Interface variants of an antibody Fv against a Roadblock/LAMTOR2 domain protein

The starting design is an antibody Fv modelled on a Roadblock/LAMTOR2 domain-containing protein from bacterial candidate phyla, where it spans a patch of helix, strand and loop.

Target: MIKEILEKIMEISGVKGVEAITKDGLVIEKLFYENETSDVLGAMVAKINREMEMSIGRSTDTLPIFSTIYTNKHEVLFISKEKFIIVVLAEKNVNIGALIIQIKSVASQIQSQI

Starting design: VH: QVQLQESGPGLVKPSETLSLTCTVSGFSVSKAFWHWVRQAPGKGLEWLGVINADGFEAYNTPFTSRLTISVDTSKNQFSLKLSSVTAADTAVYYCARLFSDFGLHWGQGTLVTVSS VL: EIVLTQSPDFQSVTPKEKVTITCRASQSITIFLHWYQQKPDQSPKLLIKHASELLSGIPSRFSGSGSGTDFTLTINSLEAEDAATYYCQQQNIRSVTFGQGTKLEIK

Backbone model:
Amino acid sequence: MIKEILEKIMEISGVKGVEAITKDGLVIEKLFYENETSDVLGAMVAKINREMEMSIGRSTDTLPIFSTIYTNKHEVLFISKEKFIIVVLAEKNVNIGALIIQIKSVASQIQSQI
Amino acid sequence: QVQLQESGPGLVKPSETLSLTCTVSGFSVSKAFWHWVRQAPGKGLEWLGVINADGFEAYNTPFTSRLTISVDTSKNQFSLKLSSVTAADTAVYYCARLFSDFGLHWGQGTLVTVSS
Amino acid sequence: EIVLTQSPDFQSVTPKEKVTITCRASQSITIFLHWYQQKPDQSPKLLIKHASELLSGIPSRFSGSGSGTDFTLTINSLEAEDAATYYCQQQNIRSVTFGQGTKLEIK
């Protein structure tokens, strides 16, 4: 069920993988072309998200937090919800606008199922 | 280094089931997406379907009623079964690994002839 | 489904000439288009990934360009060994799509 919802993100050209993680970084569901990267990525994003939430204070009026990390080779996008985070790894030339829209849609669908 | 090798009967009778196996070496079948592609003599490449070890599968529309792809993680293999074959199913069959960065990494290919 | 349409289907060419093959996608795929070469009785060989990135070991006479929907493979100064069929390809998790192929022959 959650995996089927995540598949929609993988349909965007240039996406390498997507996962739903707990706020502590444990993988709930994942879909990666190369599976071994998902655990390291999830743990890193959860740590970054926790520092952001501690620094800016978390409230229902500031959720969801959407963040993008640009590196020389990849883009990491994540959206933080109350109980989970959606994390996406993509190539630099991905259609960022289409990806952002799809990530927000997927996050809403998953939230309605939990 | 990753290698993919197709194996199975080279001759199948009409109306029977075509069965092929791809043996993966140098990489775990549980860690990627695995594809079957075929090519009829003198024709272009035709994608058949995809599977992973976690239960994801998808098939090209013309094949949804006749094609099954499966994974055997204990043997590090994935397999194709195509039922009710006709002469139109004569082709070279390739197994392939999909990389998000590179497209497909191809096996050697095996010719399957459907003939009485 | 994203349809890839190649042009031309067939081309007879003289060695040392420049050859251009095009691939058009039915919707934008940004740069995520790949080019393969297939010689008789061989599996396809990846030449170019991401529209323009030449793979290691591929001769520099091959180049690729384009983004969005229109892509080009160029062979600058054709050699006899380049006689083959060329395919463009794109993928997503549910589908791999190939162009119909372009066959190059030597005159």
């Amino acid at each position: 069920m959650i995996k089927e919802i995540l598949e929609k993100i993988m349909e965007i050209s240039g996406v390498k993988g997507v996962e739903a993680i707990t706020k502590d970084g444990l993988v709930i569901e994942k879909l990666f072309y190369e599976n071994e990267t998902s655990d390291v990525l999830g743990a890193m994003v959860a740590k970054i998200n926790r520092e952001m939430e501690m620094s800016i204070g978390r409230s229902t009026d500031t959720l969801p937090i959407f963040s993008t990390i640009y590196t020389n080779k990849h883009e990491v996008l994540f959206i933080s919800k109350e109980k989970f985070i959606i994390v996406v790894l993509a190539e630099k030339n991905v259609n960022i606008g289409a990806l952002i829209i799809q990530i927000k849609s997927v996050a809403s669908q998953i939230q309605s199922q939990i | 280094q990753v290698q993919l090798q197709e194996s199975g009967p080279g001759l199948v009778k009409p109306s029977e089931t075509l069965s092929l196996t791809c043996t993966v070496s140098g990489f775990s079948v549980s860690k990627a997406f695995w594809h079957w592609v075929r090519q009829a003599p003198g024709k272009g490449l035709e994608w058949l379907g995809v599977i992973n070890a976690d239960g994801f599968e998808a098939y090209n529309t013309p094949f949804t009623s006749r094609l099954t792809i499966s994974v055997d993680t204990s043997k590090n293999q994935f397999s194709l079964k195509l039922s009710s074959v006709t002469a139109a199913d004569t082709a070279v069959y390739y197994c392939a690994r999909l990389f998000s960065d590179f497209g497909l990494h191809w096996g050697q290919g095996t010719l399957v002839t459907v003939s009485s | 489904e994203i349809v890839l349409t190649q042009s031309p289907d067939f081309q007879s060419v003289t060695p040392k000439e420049k050859v251009t093959i095009t691939c058009r996608a039915s919707q934008s795929i940004t740069i995520f288009l790949h080019w393969y070469q297939q010689k008789p009785d061989q599996s396809p060989k990846l030449l170019i990934k991401h529209a323009s990135e030449l793979l290691s070991g591929i001769p520099s006479r091959f180049s690729g360009s384009g983004s969005g929907t229109d892509f080009t493979l160029t062979i600058n100064s054709l050699e006899a060994e380049d006689a083959a069929t060329y395919y463009c390809q794109q993928q997503n998790i549910r589908s791999v799509t190939f162009g119909q192929g372009t066959k190059l022959e030597i005159k």

Numbering is sequential along each chain. HC and LC mark the binder's heavy and light chains, and unprefixed residues belong to the target. HC F33 and HC L98 lie against target Y33, while HC S30 and HC K31 hydrogen-bond to N35. LC F32 covers the patch around S13, G14 and E91, LC I93 rests on M10 and L31, and LC R94 forms salt bridges with E7 and E11. Structures and outcomes are computed, not measured, with each effect drawn from comparing predicted interfaces. The baseline is the best design so far.

1. HC L98G with LC I31T is predicted to diminish binding relative to the start. Glycine removes the leucine's packing on target Y33, threonine only grazes N93, and HC D101 loses its salt bridge to K16. New light-chain hydrogen bonds apparently fail to compensate.

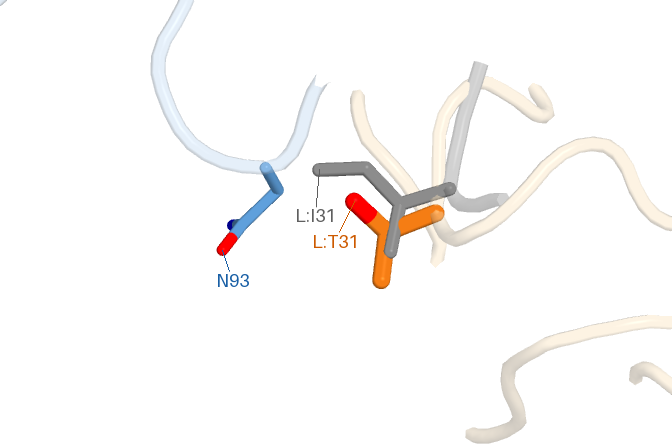
LC I31T beside target N93, with the old side chain gray, the new one orange and the target blue. These views use one predicted model apiece and draw its polar contacts as dashes; the text goes by what most predictions agree on, which may be fewer bonds.

2. With LC N92Y/I93M, the modelled interface deteriorates sharply. The original pair lies against target M10, E11 and L31 and makes a backbone hydrogen bond to Y33. Larger or longer side chains may fit poorly here, but the variant cannot be placed reliably enough to tell.

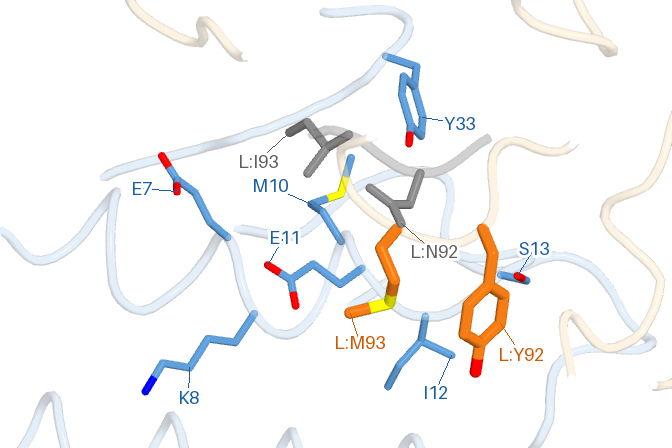
LC N92Y/I93M laid onto the baseline pose, with target E7, K8, M10, E11, I12, S13 and Y33.

3. Predicted affinity falls with HC K31L and LC H50V. The backbone hydrogen bond from HC K31 to target N35 gives way to glancing contacts, and valine loses the histidine's faint touch on E91. Leucine may suit the polar surroundings of N35 poorly, although either mutation could be responsible.

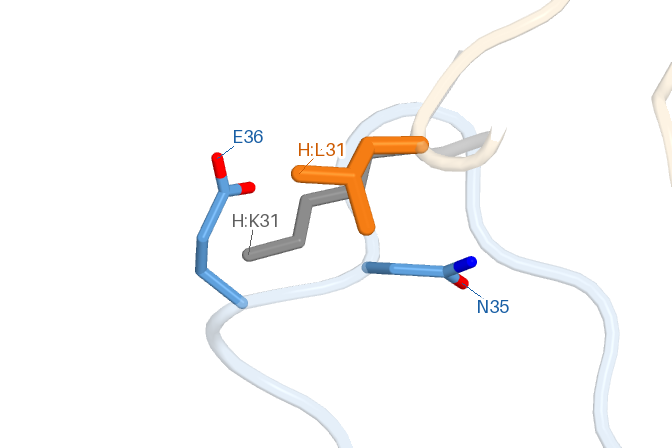
HC K31L with target N35 and E36.

4. HC D54I is expected to reduce affinity. Aspartate brushes target K3 and N35, and isoleucine brushes K3 and K30. Such marginal contacts explain little, though an acid plausibly suits the nearby lysines better than a hydrocarbon does.

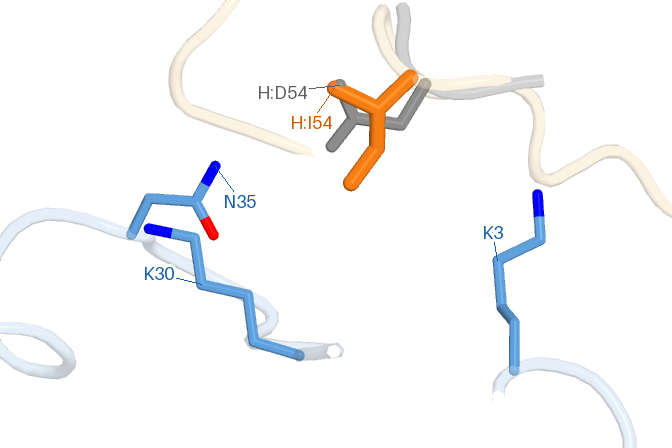
HC D54I near target K3, K30 and N35.

5. HC A32V with LC Q91M is predicted to boost binding, and this design becomes the baseline. Valine adds a light touch on target E34 to alanine's on Y33, and methionine just reaches Y33, where glutamine made no lasting contact. Elsewhere, HC F102 gains packing on G14, HC F56 meets L31 and HC D54 bonds to N35, while HC S100 releases K16 and Y33. The benefit may therefore come from resettled loops.

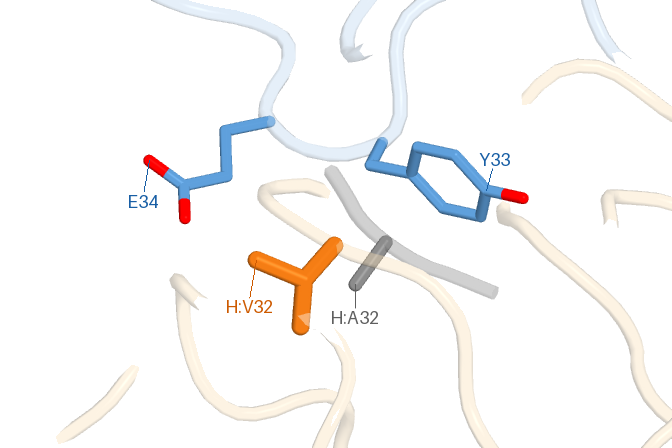
HC A32V beside target Y33 and E34.

6. HC D101E/F102N is predicted to be damaging. The phenylalanine ring contacts target G14, V15, K16, Y33 and E91, whereas asparagine holds none of them. Glutamate keeps a negative charge near E91, and HC L98 leaves Y33. Loss of the ring is the likeliest cause, but it is not tested alone.

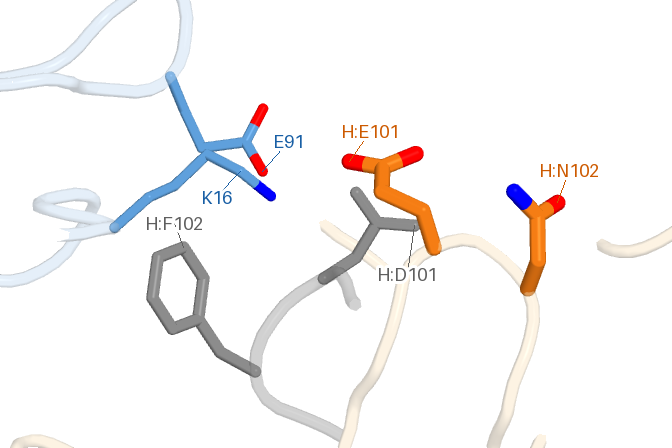
HC D101E/F102N with target K16 and E91, the old binder laid onto the new pose.

7. With HC F33W, the modelled interface improves, and the mutation is carried forward. Phenylalanine lies against target Y33; tryptophan keeps that contact, extends onto F32 and hydrogen-bonds to its backbone. The indole offers both a broader face and an NH donor, which seem to suit this strand.

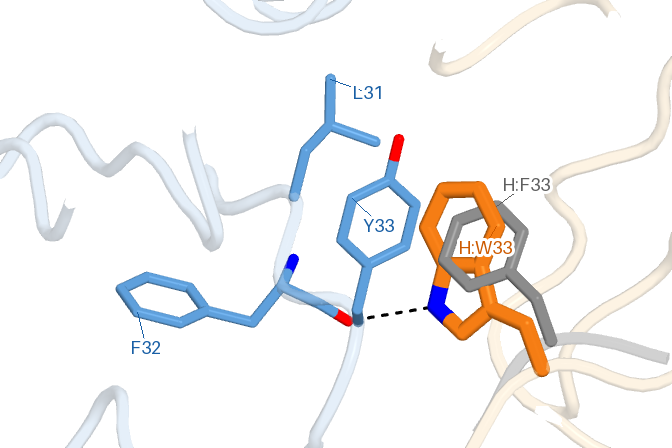
HC F33W against target L31, F32 and Y33.

8. LC F32H is predicted to diminish binding. Histidine retains target S13, G14 and E91 and adds a hydrogen bond to E91, but gives up N93 and V94. Coverage by the larger, nonpolar ring appears to be worth more than the polar bond.

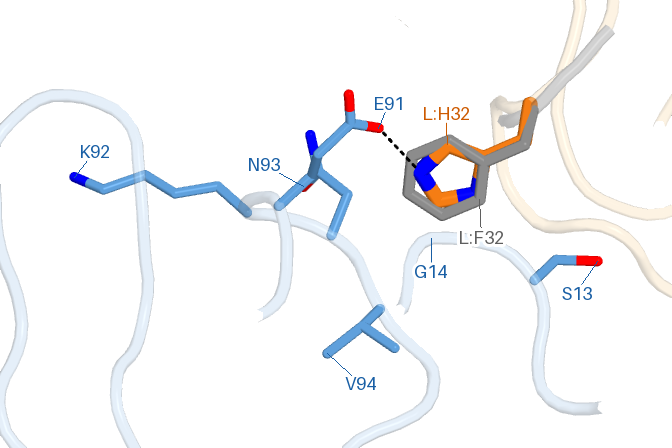
LC F32H among target S13, G14, E91, K92, N93 and V94.

9. Predicted affinity falls steeply with HC W33Y. Tyrosine still meets target Y33 but loses both the packing and the backbone bond at F32, suggesting that its hydroxyl cannot stand in for the indole NH. Its contacts resemble those of the earlier phenylalanine, so they do not fully explain the size of the drop.

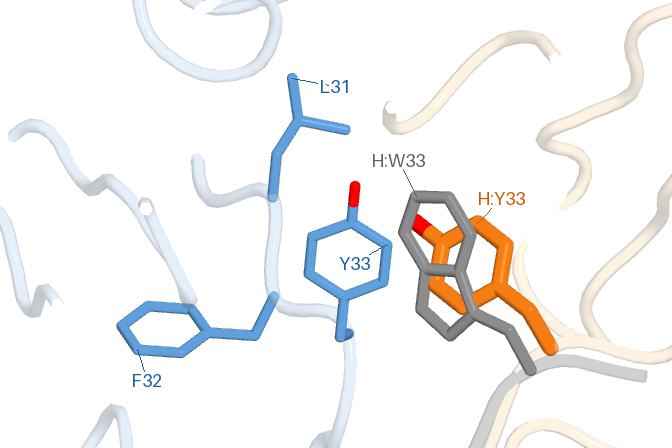
HC W33Y against target L31, F32 and Y33.

10. HC S30R with LC I93E is expected to reduce affinity greatly. In the baseline, the serine makes a backbone hydrogen bond to target N35, and the isoleucine nestles among E7, M10, E11 and L31. Glutamate could be repelled by the two acids, but the variant's placement is too uncertain to confirm this.

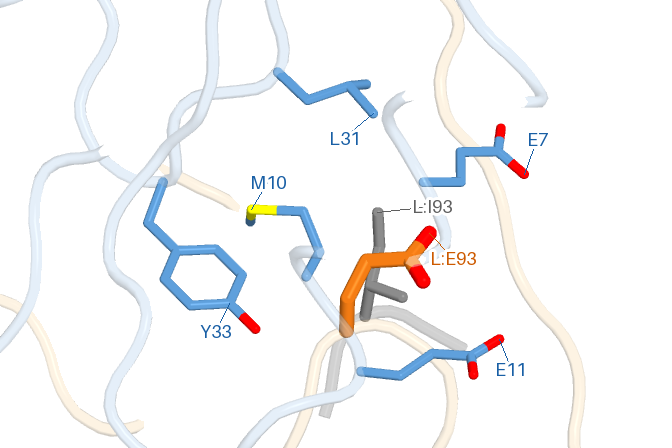
LC I93E with target E7, M10, E11, L31 and Y33.

11. HC F56Y/F99R is predicted to be advantageous, and both mutations join the baseline. Tyrosine keeps the ring's contact with target L31 but not E7, and neither residue at HC 99 steadily engages the target. New hydrogen bonds link HC S100 to K16, LC N92 to E11 and LC I93 to M10. HC D101 loses its K16 salt bridge but also escapes the like charges of E34 and E91, so the gain may be indirect.

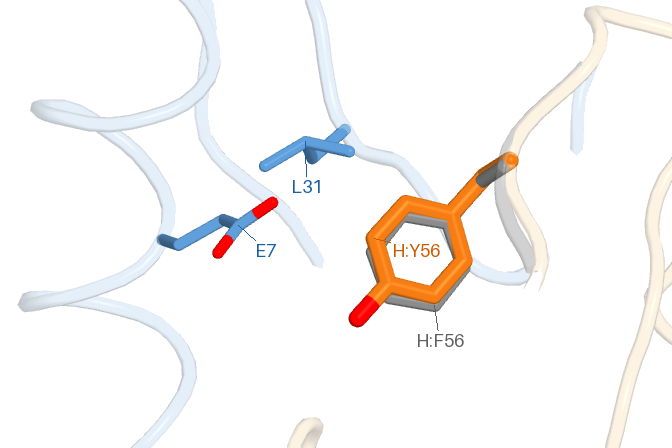
HC F56Y beside target E7 and L31.

12. HC K31R is predicted to be tolerated, without displacing the baseline. Arginine packs less against target E36 but preserves the salt bridge to it and the backbone bond to N35, so either base seems adequate.

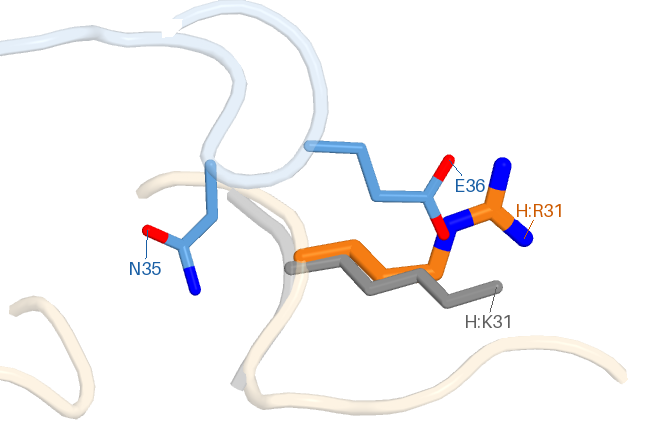
HC K31R with target N35 and E36.

13. LC I29L leaves predicted affinity essentially unchanged and is not retained. Both isomers merely skim target S13, consistent with a peripheral role.

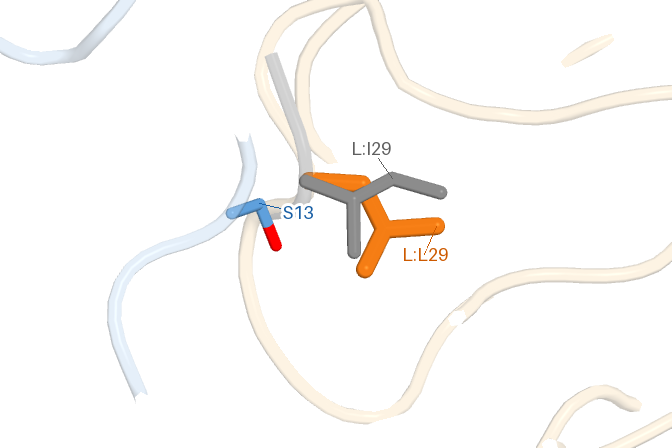
LC I29L near target S13.

14. With HC K31R/Y56F, the modelled interface holds level, and the baseline stands. Arginine keeps the backbone bond to target N35 but here lacks the E36 salt bridge, while phenylalanine sits more loosely on L31 than tyrosine. Neither the bridge nor the hydroxyl appears essential, which hints that HC F99R contributes to the gain in design 11.

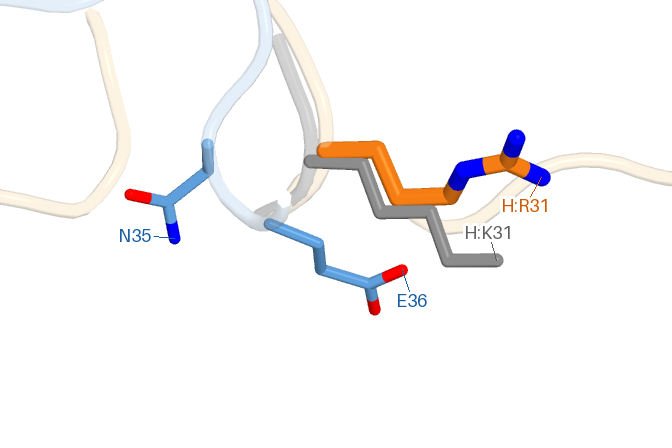
HC K31R beside target N35 and E36.

15. HC K31P with LC F32L is predicted to be severely damaging. Proline, which has no backbone NH, loses the bond to target N35 and the bridge to E36, and HC S30 also lets go of N35. Leucine keeps only S13 from the patch that phenylalanine covers. Both losses plausibly matter, but their shares cannot be separated.

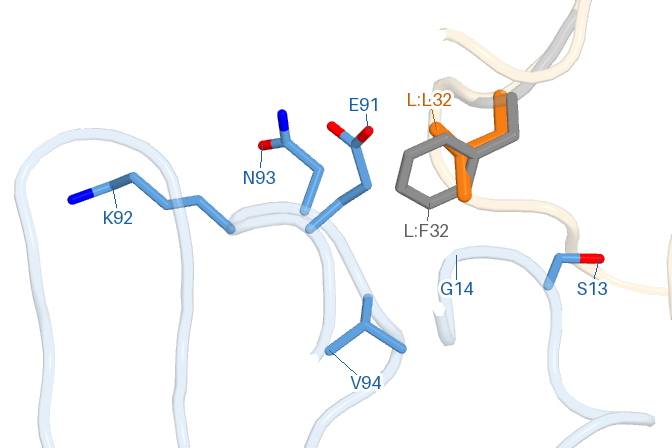
LC F32L among target S13, G14, E91, K92, N93 and V94.

16. Predicted binding stays about the same with LC R94Y, which is not adopted. Tyrosine replaces the salt bridges to target E7 and E11 with hydrogen bonds and packing, suggesting that these helical acids do not require a positive partner.

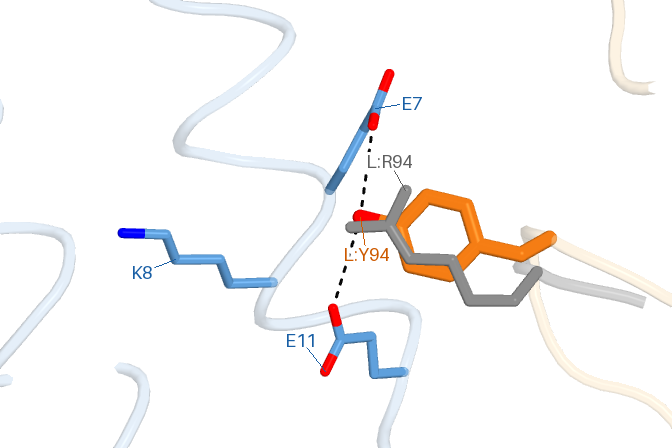
LC R94Y with target E7, K8 and E11.

The best design overall is design 11, which carries HC A32V/F33W/F56Y/F99R and LC Q91M. Its interface is modelled with confidence, and it is predicted to bind far better than the start.

Final design: VH: QVQLQESGPGLVKPSETLSLTCTVSGFSVSKVWWHWVRQAPGKGLEWLGVINADGYEAYNTPFTSRLTISVDTSKNQFSLKLSSVTAADTAVYYCARLRSDFGLHWGQGTLVTVSS VL: EIVLTQSPDFQSVTPKEKVTITCRASQSITIFLHWYQQKPDQSPKLLIKHASELLSGIPSRFSGSGSGTDFTLTINSLEAEDAATYYCQQMNIRSVTFGQGTKLEIK

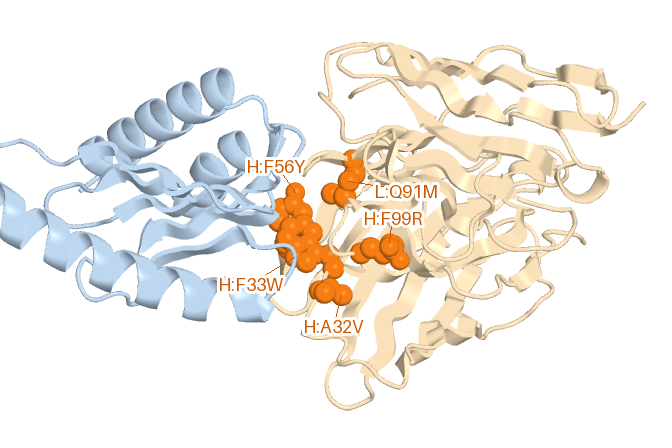
The whole final complex, with the target pale blue, the binder pale orange and side chains that differ from the start as orange spheres.

Against this target, the predictions favor broad aromatic packing supported by backbone hydrogen bonds. The clearest preferences are tryptophan at HC 33, against target F32 and Y33, and phenylalanine at LC 32, across the loops bearing S13 and N93. Paired mutations suggest keeping the hydrophobic HC L98, HC F102 and LC I93, and support HC V32 with LC M91 and HC R99 with an aromatic at HC 56. The polar margins allow more choice: lysine or arginine at HC 31, with its backbone bonded to N35, and arginine or tyrosine at LC 94, facing E7 and E11. The predictions disfavor shrinking the central hydrophobic side chains or replacing HC D54 with isoleucine and, less certainly, placing leucine or proline at HC 31, extra bulk at LC 92 or an acid at LC 93.